The target was the C-terminal domain of chicken glutathione S-transferase: DLKERALIDMYVEGLADLYELIMMNVVQPADKKEEHLANALDKAANRYFPVFEKVLKDHGHDFLVGNKLSRADVHLLETILAVEESKPDALAKFPLLQSFKARTSNIPNIKKFLQPGSQRKPRL

The starting design was a 66-residue minibinder: NLKKKAPILIEIILHYYKMALIVIREIGDDEESKEEVKETKKSARRRVKRTIKFFAKLEKEEEEKQ

The site was mostly helical. The binder's first helix lay across a largely nonpolar stretch of the target, from Val27 and Met23 past Tyr19 and His75 to Phe113. Its second helix faced charged target residues, including Glu13, Asp17, Glu20 and Arg71. All structures and binding outcomes here were computed, and none was measured. Residues below belong to the binder unless identified as the target's.

## Variant 1: positions 12, 40 and 50

The mutations were Ile12 to Arg, Thr40 to Glu and Arg50 to Val. Ile12 had rested against target Tyr19, Met23 and Val26, Thr40 had grazed target Arg71, and Arg50 had formed salt bridges with target Asp17 and Glu20.

The complex was predicted to form about as readily, so the starting design remained the running best. Arg12 kept only target Met23 and Val50 had no stable partner, while Glu40 paired with target Arg71 and hydrogen-bonded to target His75. Gains and losses may have cancelled.

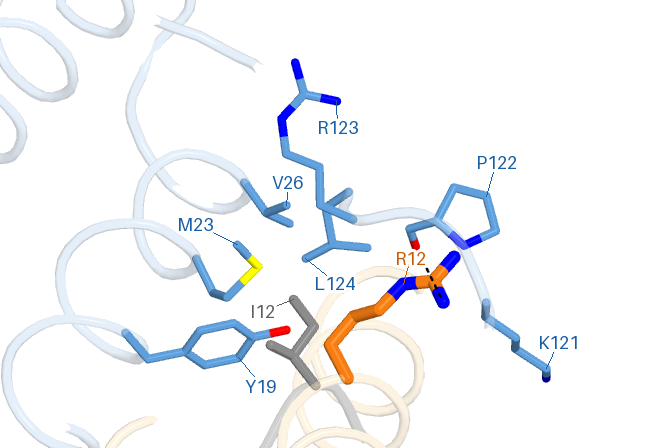
Ile12 to Arg near target Tyr19, Met23 and Val26, with the old side chain gray, the new one orange and target residues blue. Only one of the repeated predictions is pictured each time, with dashes for its possible hydrogen bonds; the description keeps to bonds found in a majority of the models.

## Variant 2: positions 9 and 17

Leu9 to Tyr came with Tyr17 to His. The old residues had touched target Met24 and His75, respectively.

The pair reduced predicted binding and was dropped. Tyr9 reached target Met23, Met24 and the Glu20 backbone, and His17 still met target His75. These contacts did not explain the decline.

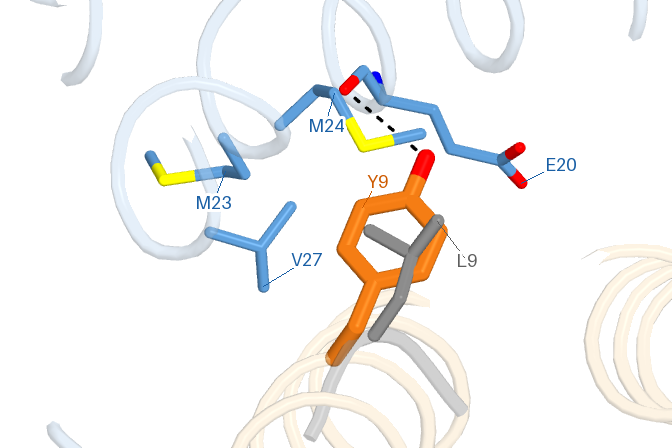
Leu9 to Tyr beside target Glu20, Met23, Met24 and Val27.

## Variant 3: positions 16 and 36

Next came Tyr16 to Gly and Glu36 to Gln. Tyr16 had nestled among target Ala16, Tyr19, His75 and Glu78, hydrogen-bonding to target His75 and Thr79. Glu36 had contacted target Ser70 and formed a salt bridge with target Arg71.

Modelled affinity went down, and neither was kept. Gly16 only skimmed the site, while Gln36 lost the bridge but retained a backbone hydrogen bond to target Arg71. Removing a well-packed ring was the likelier cause.

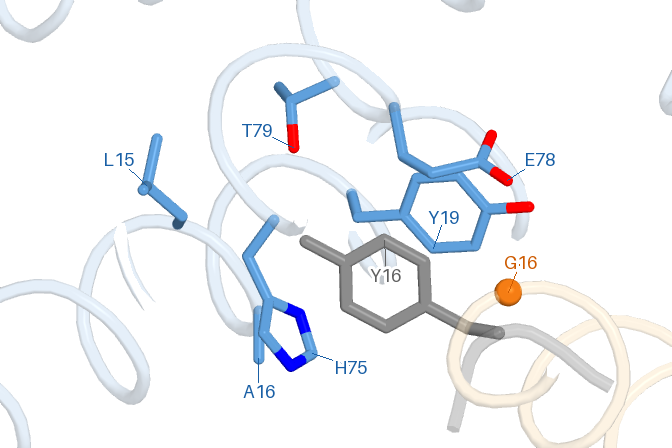
Tyr16 to Gly among target Tyr19, His75, Glu78 and Thr79.

## Variant 4: positions 15 and 39

This variant combined His15 to Gly with Glu39 to Asp. His15 had brushed target Gln119 and Arg120, and Glu39 had sat near the like charge of target Asp9.

The complex was expected to form more readily, making this the running best. Gly15 had no lasting contact, and Asp39 formed a salt bridge with target Arg5. Trading repulsion for attraction plausibly helped, though the mutations were not tested separately.

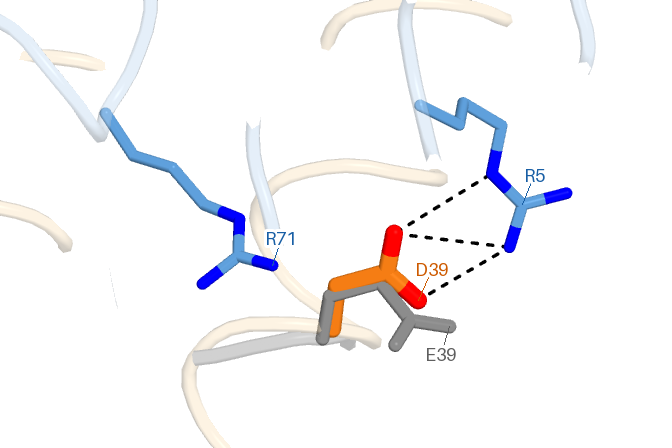
Glu39 to Asp with target Arg5 and Arg71.

## Variant 5: positions 17 and 20

Tyr17 to Thr was paired with Ala20 to Lys. Both old residues had leaned on target His75, and Ala20 also on target Val74.

Together they sharply reduced predicted binding and were discarded. The binder could not be placed reliably, leaving no contacts to interpret. A long, charged lysine may not have fitted where alanine had sat.

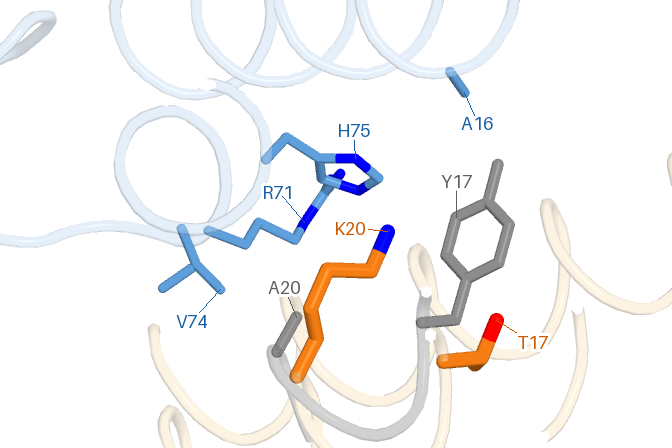
Ala20 to Lys and Tyr17 to Thr near target Val74 and His75.

## Variant 6: positions 40 and 50

Thr40 to Pro and Arg50 to Gln both fell in the second helix. Thr40 had lightly touched target Arg71, and Arg50 had paired with target Asp17.

Computed affinity fell steeply, so the running best stood. Neither new residue held a contact, and the binder shifted on the target. Proline probably disrupted the helix, since variant 1 had given up Arg50 without a net penalty.

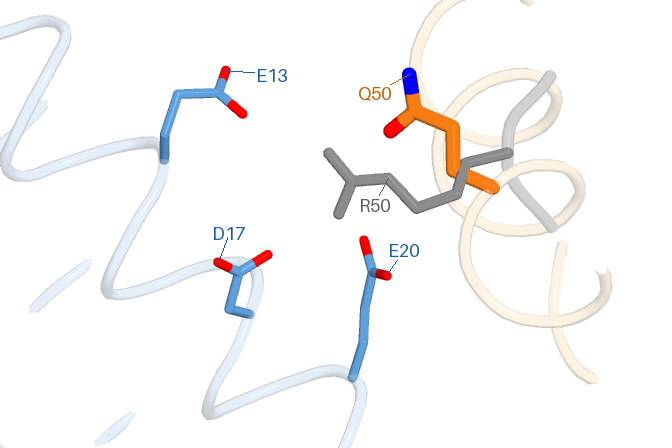
Arg50 to Gln opposite target Glu13, Asp17 and Glu20.

## Variant 7: positions 30 and 36

Asp30 to Ser changed a loop residue with no regular target partner. Glu36 to Gln changed one that had lain against target Ser70 and Arg71.

The model had the complex forming more readily, and both were carried forward. Ser30 stayed free, Gln36 kept the hydrogen bond to the target Arg71 backbone, and Asp39 and Ser43 gained contacts with that arginine. The second helix may have settled better, and in this background Glu36 had no salt bridge to lose.

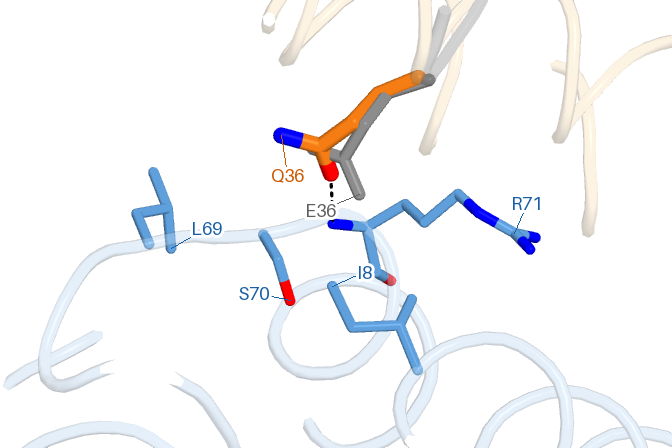
Glu36 to Gln beside target Leu69, Ser70 and Arg71.

## Variant 8: positions 16 and 35

Here the mutations were Tyr16 to His and Glu35 to Asp. Besides its packing, Tyr16 had hydrogen-bonded to target Thr79 and the backbones of target Leu15 and His75. Glu35 had paired with target Arg5.

The changes greatly weakened predicted binding and were rejected. Asp35 preserved its salt bridge. His16 bonded to target His75 but no longer reached target Leu15, Ala16 or Thr79, suggesting that it was too short.

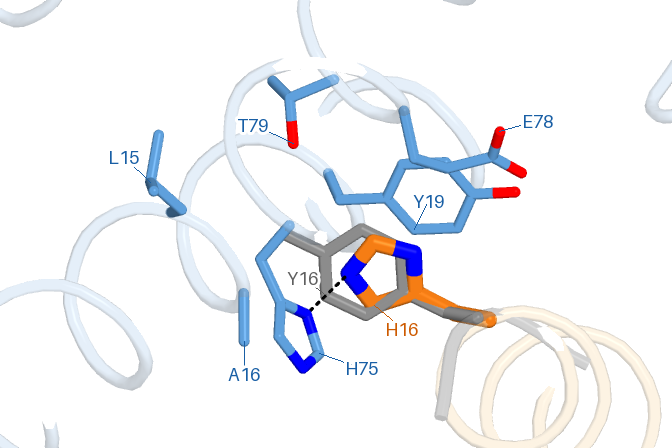
Tyr16 to His among target Leu15, Tyr19, His75 and Thr79.

## Variant 9: positions 17 and 40

Tyr17 to His returned alongside Thr40 to Trp. Tyr17 had rested on target His75, while Thr40 had scarcely reached target Arg71.

Expected affinity dropped a long way, leaving the running best unchanged. Both new residues made only glancing contacts, and Ala20 lost target Val74. The bulky tryptophan may have disturbed the neighbouring packing.

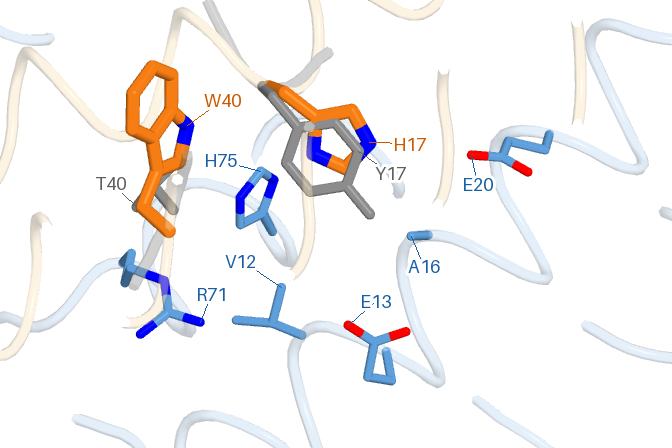
Tyr17 to His and Thr40 to Trp near target Arg71 and His75.

## Variant 10: positions 32 and 36

Glu32 to Tyr was combined with Gln36 to Asp. Glu32 had formed a salt bridge with target Lys68, and Gln36 had contacted target Ser70 and the Arg71 backbone.

The complex was computed to form about as readily, and the pair was not adopted. Tyr32 merely brushed target Ser70, while Asp36 paired with target Arg71. One salt bridge perhaps compensated for the other.

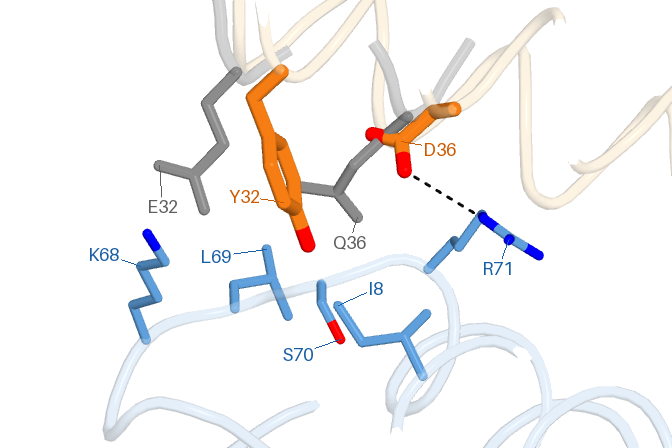
Gln36 to Asp and Glu32 to Tyr near target Lys68, Ser70 and Arg71.

## Variant 11: positions 17 and 19

This time Tyr17 to His came with Met19 to Phe. Tyr17 had touched target His75, and Met19 had lain against target Val74, Glu78 and Phe113.

The combination boosted predicted binding and became the running best. Both new residues kept the same partners, so the rigid phenylalanine ring may simply have filled the space better. His17 was evidently acceptable here, hinting that its companions contributed to the losses in variants 2 and 9.

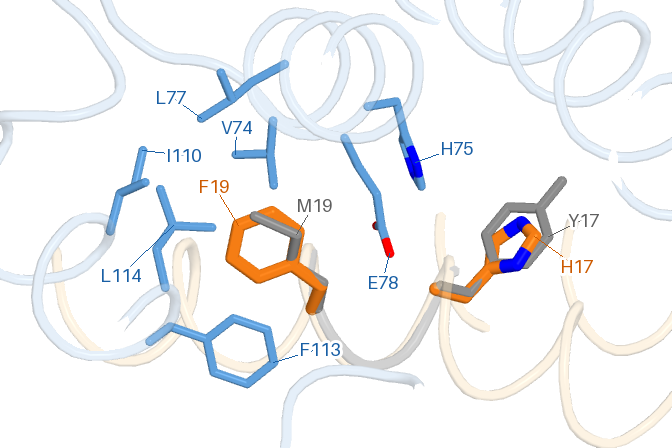
Met19 to Phe and Tyr17 to His with target Val74, His75, Glu78 and Phe113.

## Variant 12: positions 16, 39 and 51

The mutations were Tyr16 to Leu, Asp39 to Arg and Thr51 to Ile. Tyr16 had bonded to target Leu15, His75 and Thr79, Asp39 had paired with target Arg5, and Thr51 had lacked a stable contact.

Modelled affinity plunged, and none was kept. Leu16 packed without hydrogen bonds, and Ile51 stayed unengaged. Arg39 paired with target Asp9 but approached the positive target Arg5 and Arg71. Lost bonds and repulsion could both have contributed.

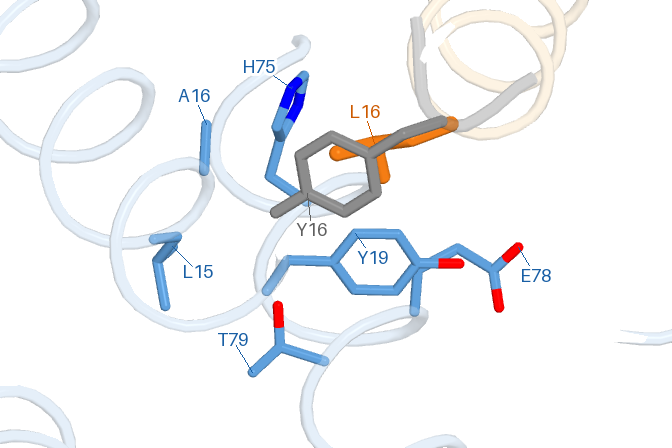
Tyr16 to Leu among target Ala16, Tyr19, His75 and Glu78.

## Variant 13: positions 16, 23 and 47

Tyr16 to Phe came with Val23 to Leu and Arg47 to Lys. Tyr16 had held the same hydrogen bonds, Val23 had touched target Val74 and Ile110, and Arg47 had formed salt bridges with target Glu13, Asp17 and Glu20.

The complex was predicted to form far less readily, and the variant was dropped. No trustworthy binding geometry emerged. Although each swap looked conservative, the missing hydroxyl, the extra bulk or the loss of arginine's broad charged group could each have mattered.

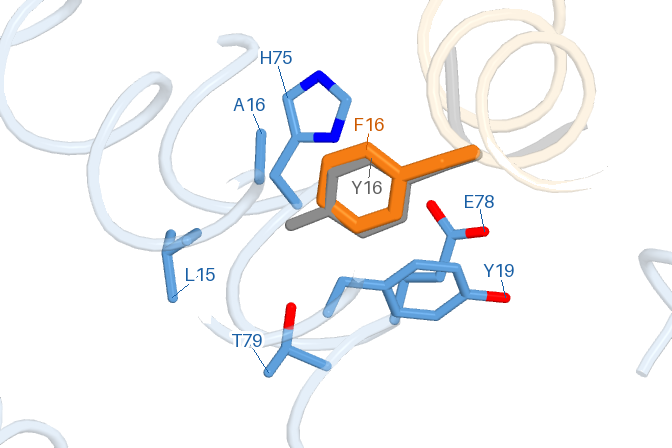
Tyr16 to Phe with target Leu15, Tyr19, His75 and Thr79.

## Variant 14: positions 22 and 39

Ile22 to Arg accompanied Asp39 to Arg. Ile22 had leaned on target Phe113, and Asp39 had paired with target Arg5.

These mutations reduced computed binding and were set aside. Arg22 still lay against target Phe113, while Arg39 switched to target Asp9. That new salt bridge may have been a poor substitute in an arginine-rich neighbourhood.

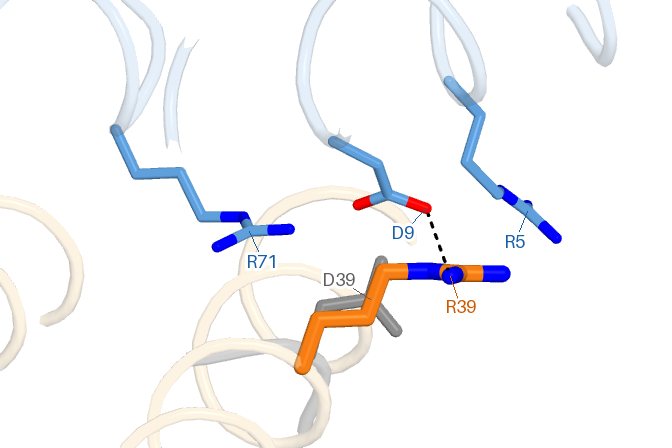
Asp39 to Arg near target Arg5, Asp9 and Arg71.

## Variant 15: positions 22, 26 and 51

Ile22 to Arg and Thr51 to Ile reappeared with Glu26 to Ala. Ile22 had touched target Phe113, Thr51 had no consistent partner, and Glu26 had contacted target Asn109 and paired with target Lys112.

Predicted affinity went up, and all three entered the running best. Arg22, Val23 and Ala26 all met target Phe113, while Ile51 remained free. Closer packing around that ring may have outweighed the lost salt bridge. The result also pointed to Arg39 as the likelier problem in variant 14.

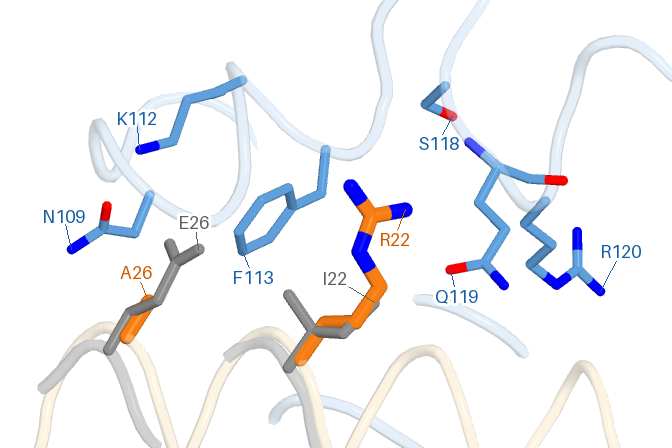
Glu26 to Ala and Ile22 to Arg near target Asn109, Lys112 and Phe113.

## Variant 16: positions 16 and 21

Tyr16 to Leu was tried with Leu21 to Asp. Tyr16 had retained its packing and its bonds to target Leu15, His75 and Thr79, whereas Leu21 had no persistent target contact.

The pair cut predicted binding severely and was discarded. Leu16 lost the hydrogen bonds and target Ala16. Asp21 found no partner, but aspartate suits helices poorly and may have destabilized the binder itself.

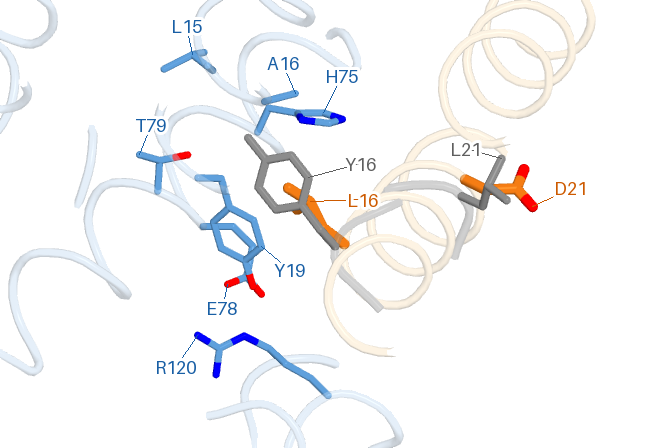
Tyr16 to Leu and Leu21 to Asp with target Tyr19, His75 and Glu78.

## Variant 17: positions 6 and 16

Ala6 to Lys was paired with Tyr16 to Leu. Ala6 had not engaged the target, while Tyr16 had occupied its usual site by target Tyr19 and His75.

Expected affinity went down, so the running best stood. Lys6 made no lasting contact, and Leu16 again packed without hydrogen bonds. Losing tyrosine was the likely cause, and the larger drop in variant 16 suggested an added cost from Asp21.

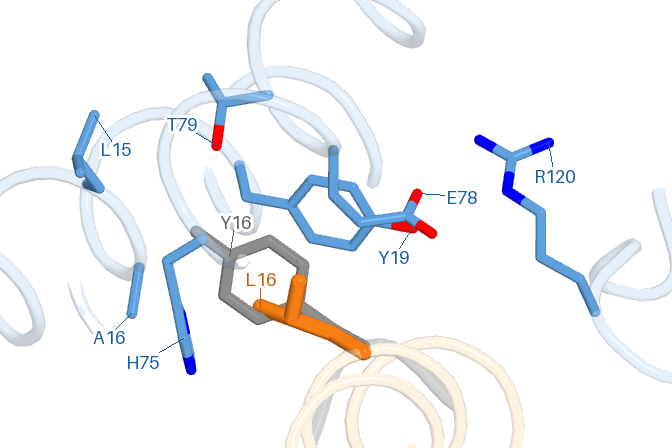
Tyr16 to Leu beside target Leu15, Tyr19, His75 and Thr79.

## The resulting design

Variant 15 was the best overall: NLKKKAPILIEIILGYHKFALRVIRAIGDSEESKEQVKDTKKSARRRVKRIIKFFAKLEKEEEEKQ

It carried His15 to Gly, Tyr17 to His, Met19 to Phe, Ile22 to Arg, Glu26 to Ala, Asp30 to Ser, Glu36 to Gln, Glu39 to Asp and Thr51 to Ile. Its predicted binding was far better than the starting design's, with a confidently modelled interface.

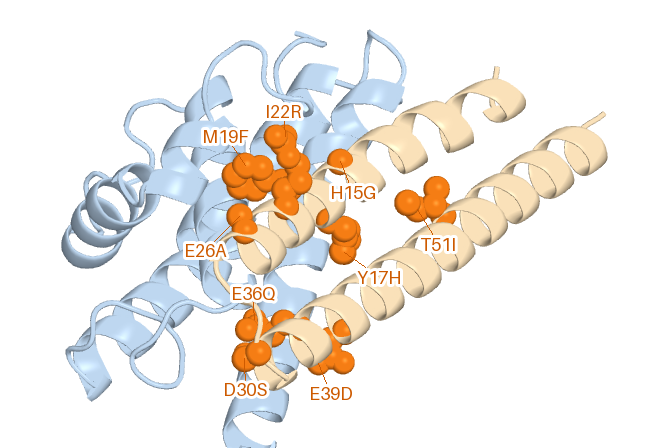
The final complex, with the target pale blue, the binder pale orange and side chains that differ from the start as orange spheres.

Because mutations always came in groups, preferences at single positions remained inferences. The predictions most consistently favored Tyr16, which combined ring packing with hydrogen bonds to target Leu15, His75 and Thr79. Every variant replacing it fared worse. Around it, they favored nonpolar packing across target Val74, His75 and Phe113, with an aromatic Phe19, a compact Val23 and small alanines at 20 and 26.

On the second helix, the favored designs matched the target's charges: acidic Glu35 and Asp39 faced target Arg5, and Arg47 faced target Glu13, Asp17 and Glu20. A neutral Gln36 sufficed to bond to the target Arg71 backbone. The predictions argued against lysine at 20, aspartate at 21, arginine at 39, proline or tryptophan at 40 and, above all, giving up the tyrosine at 16.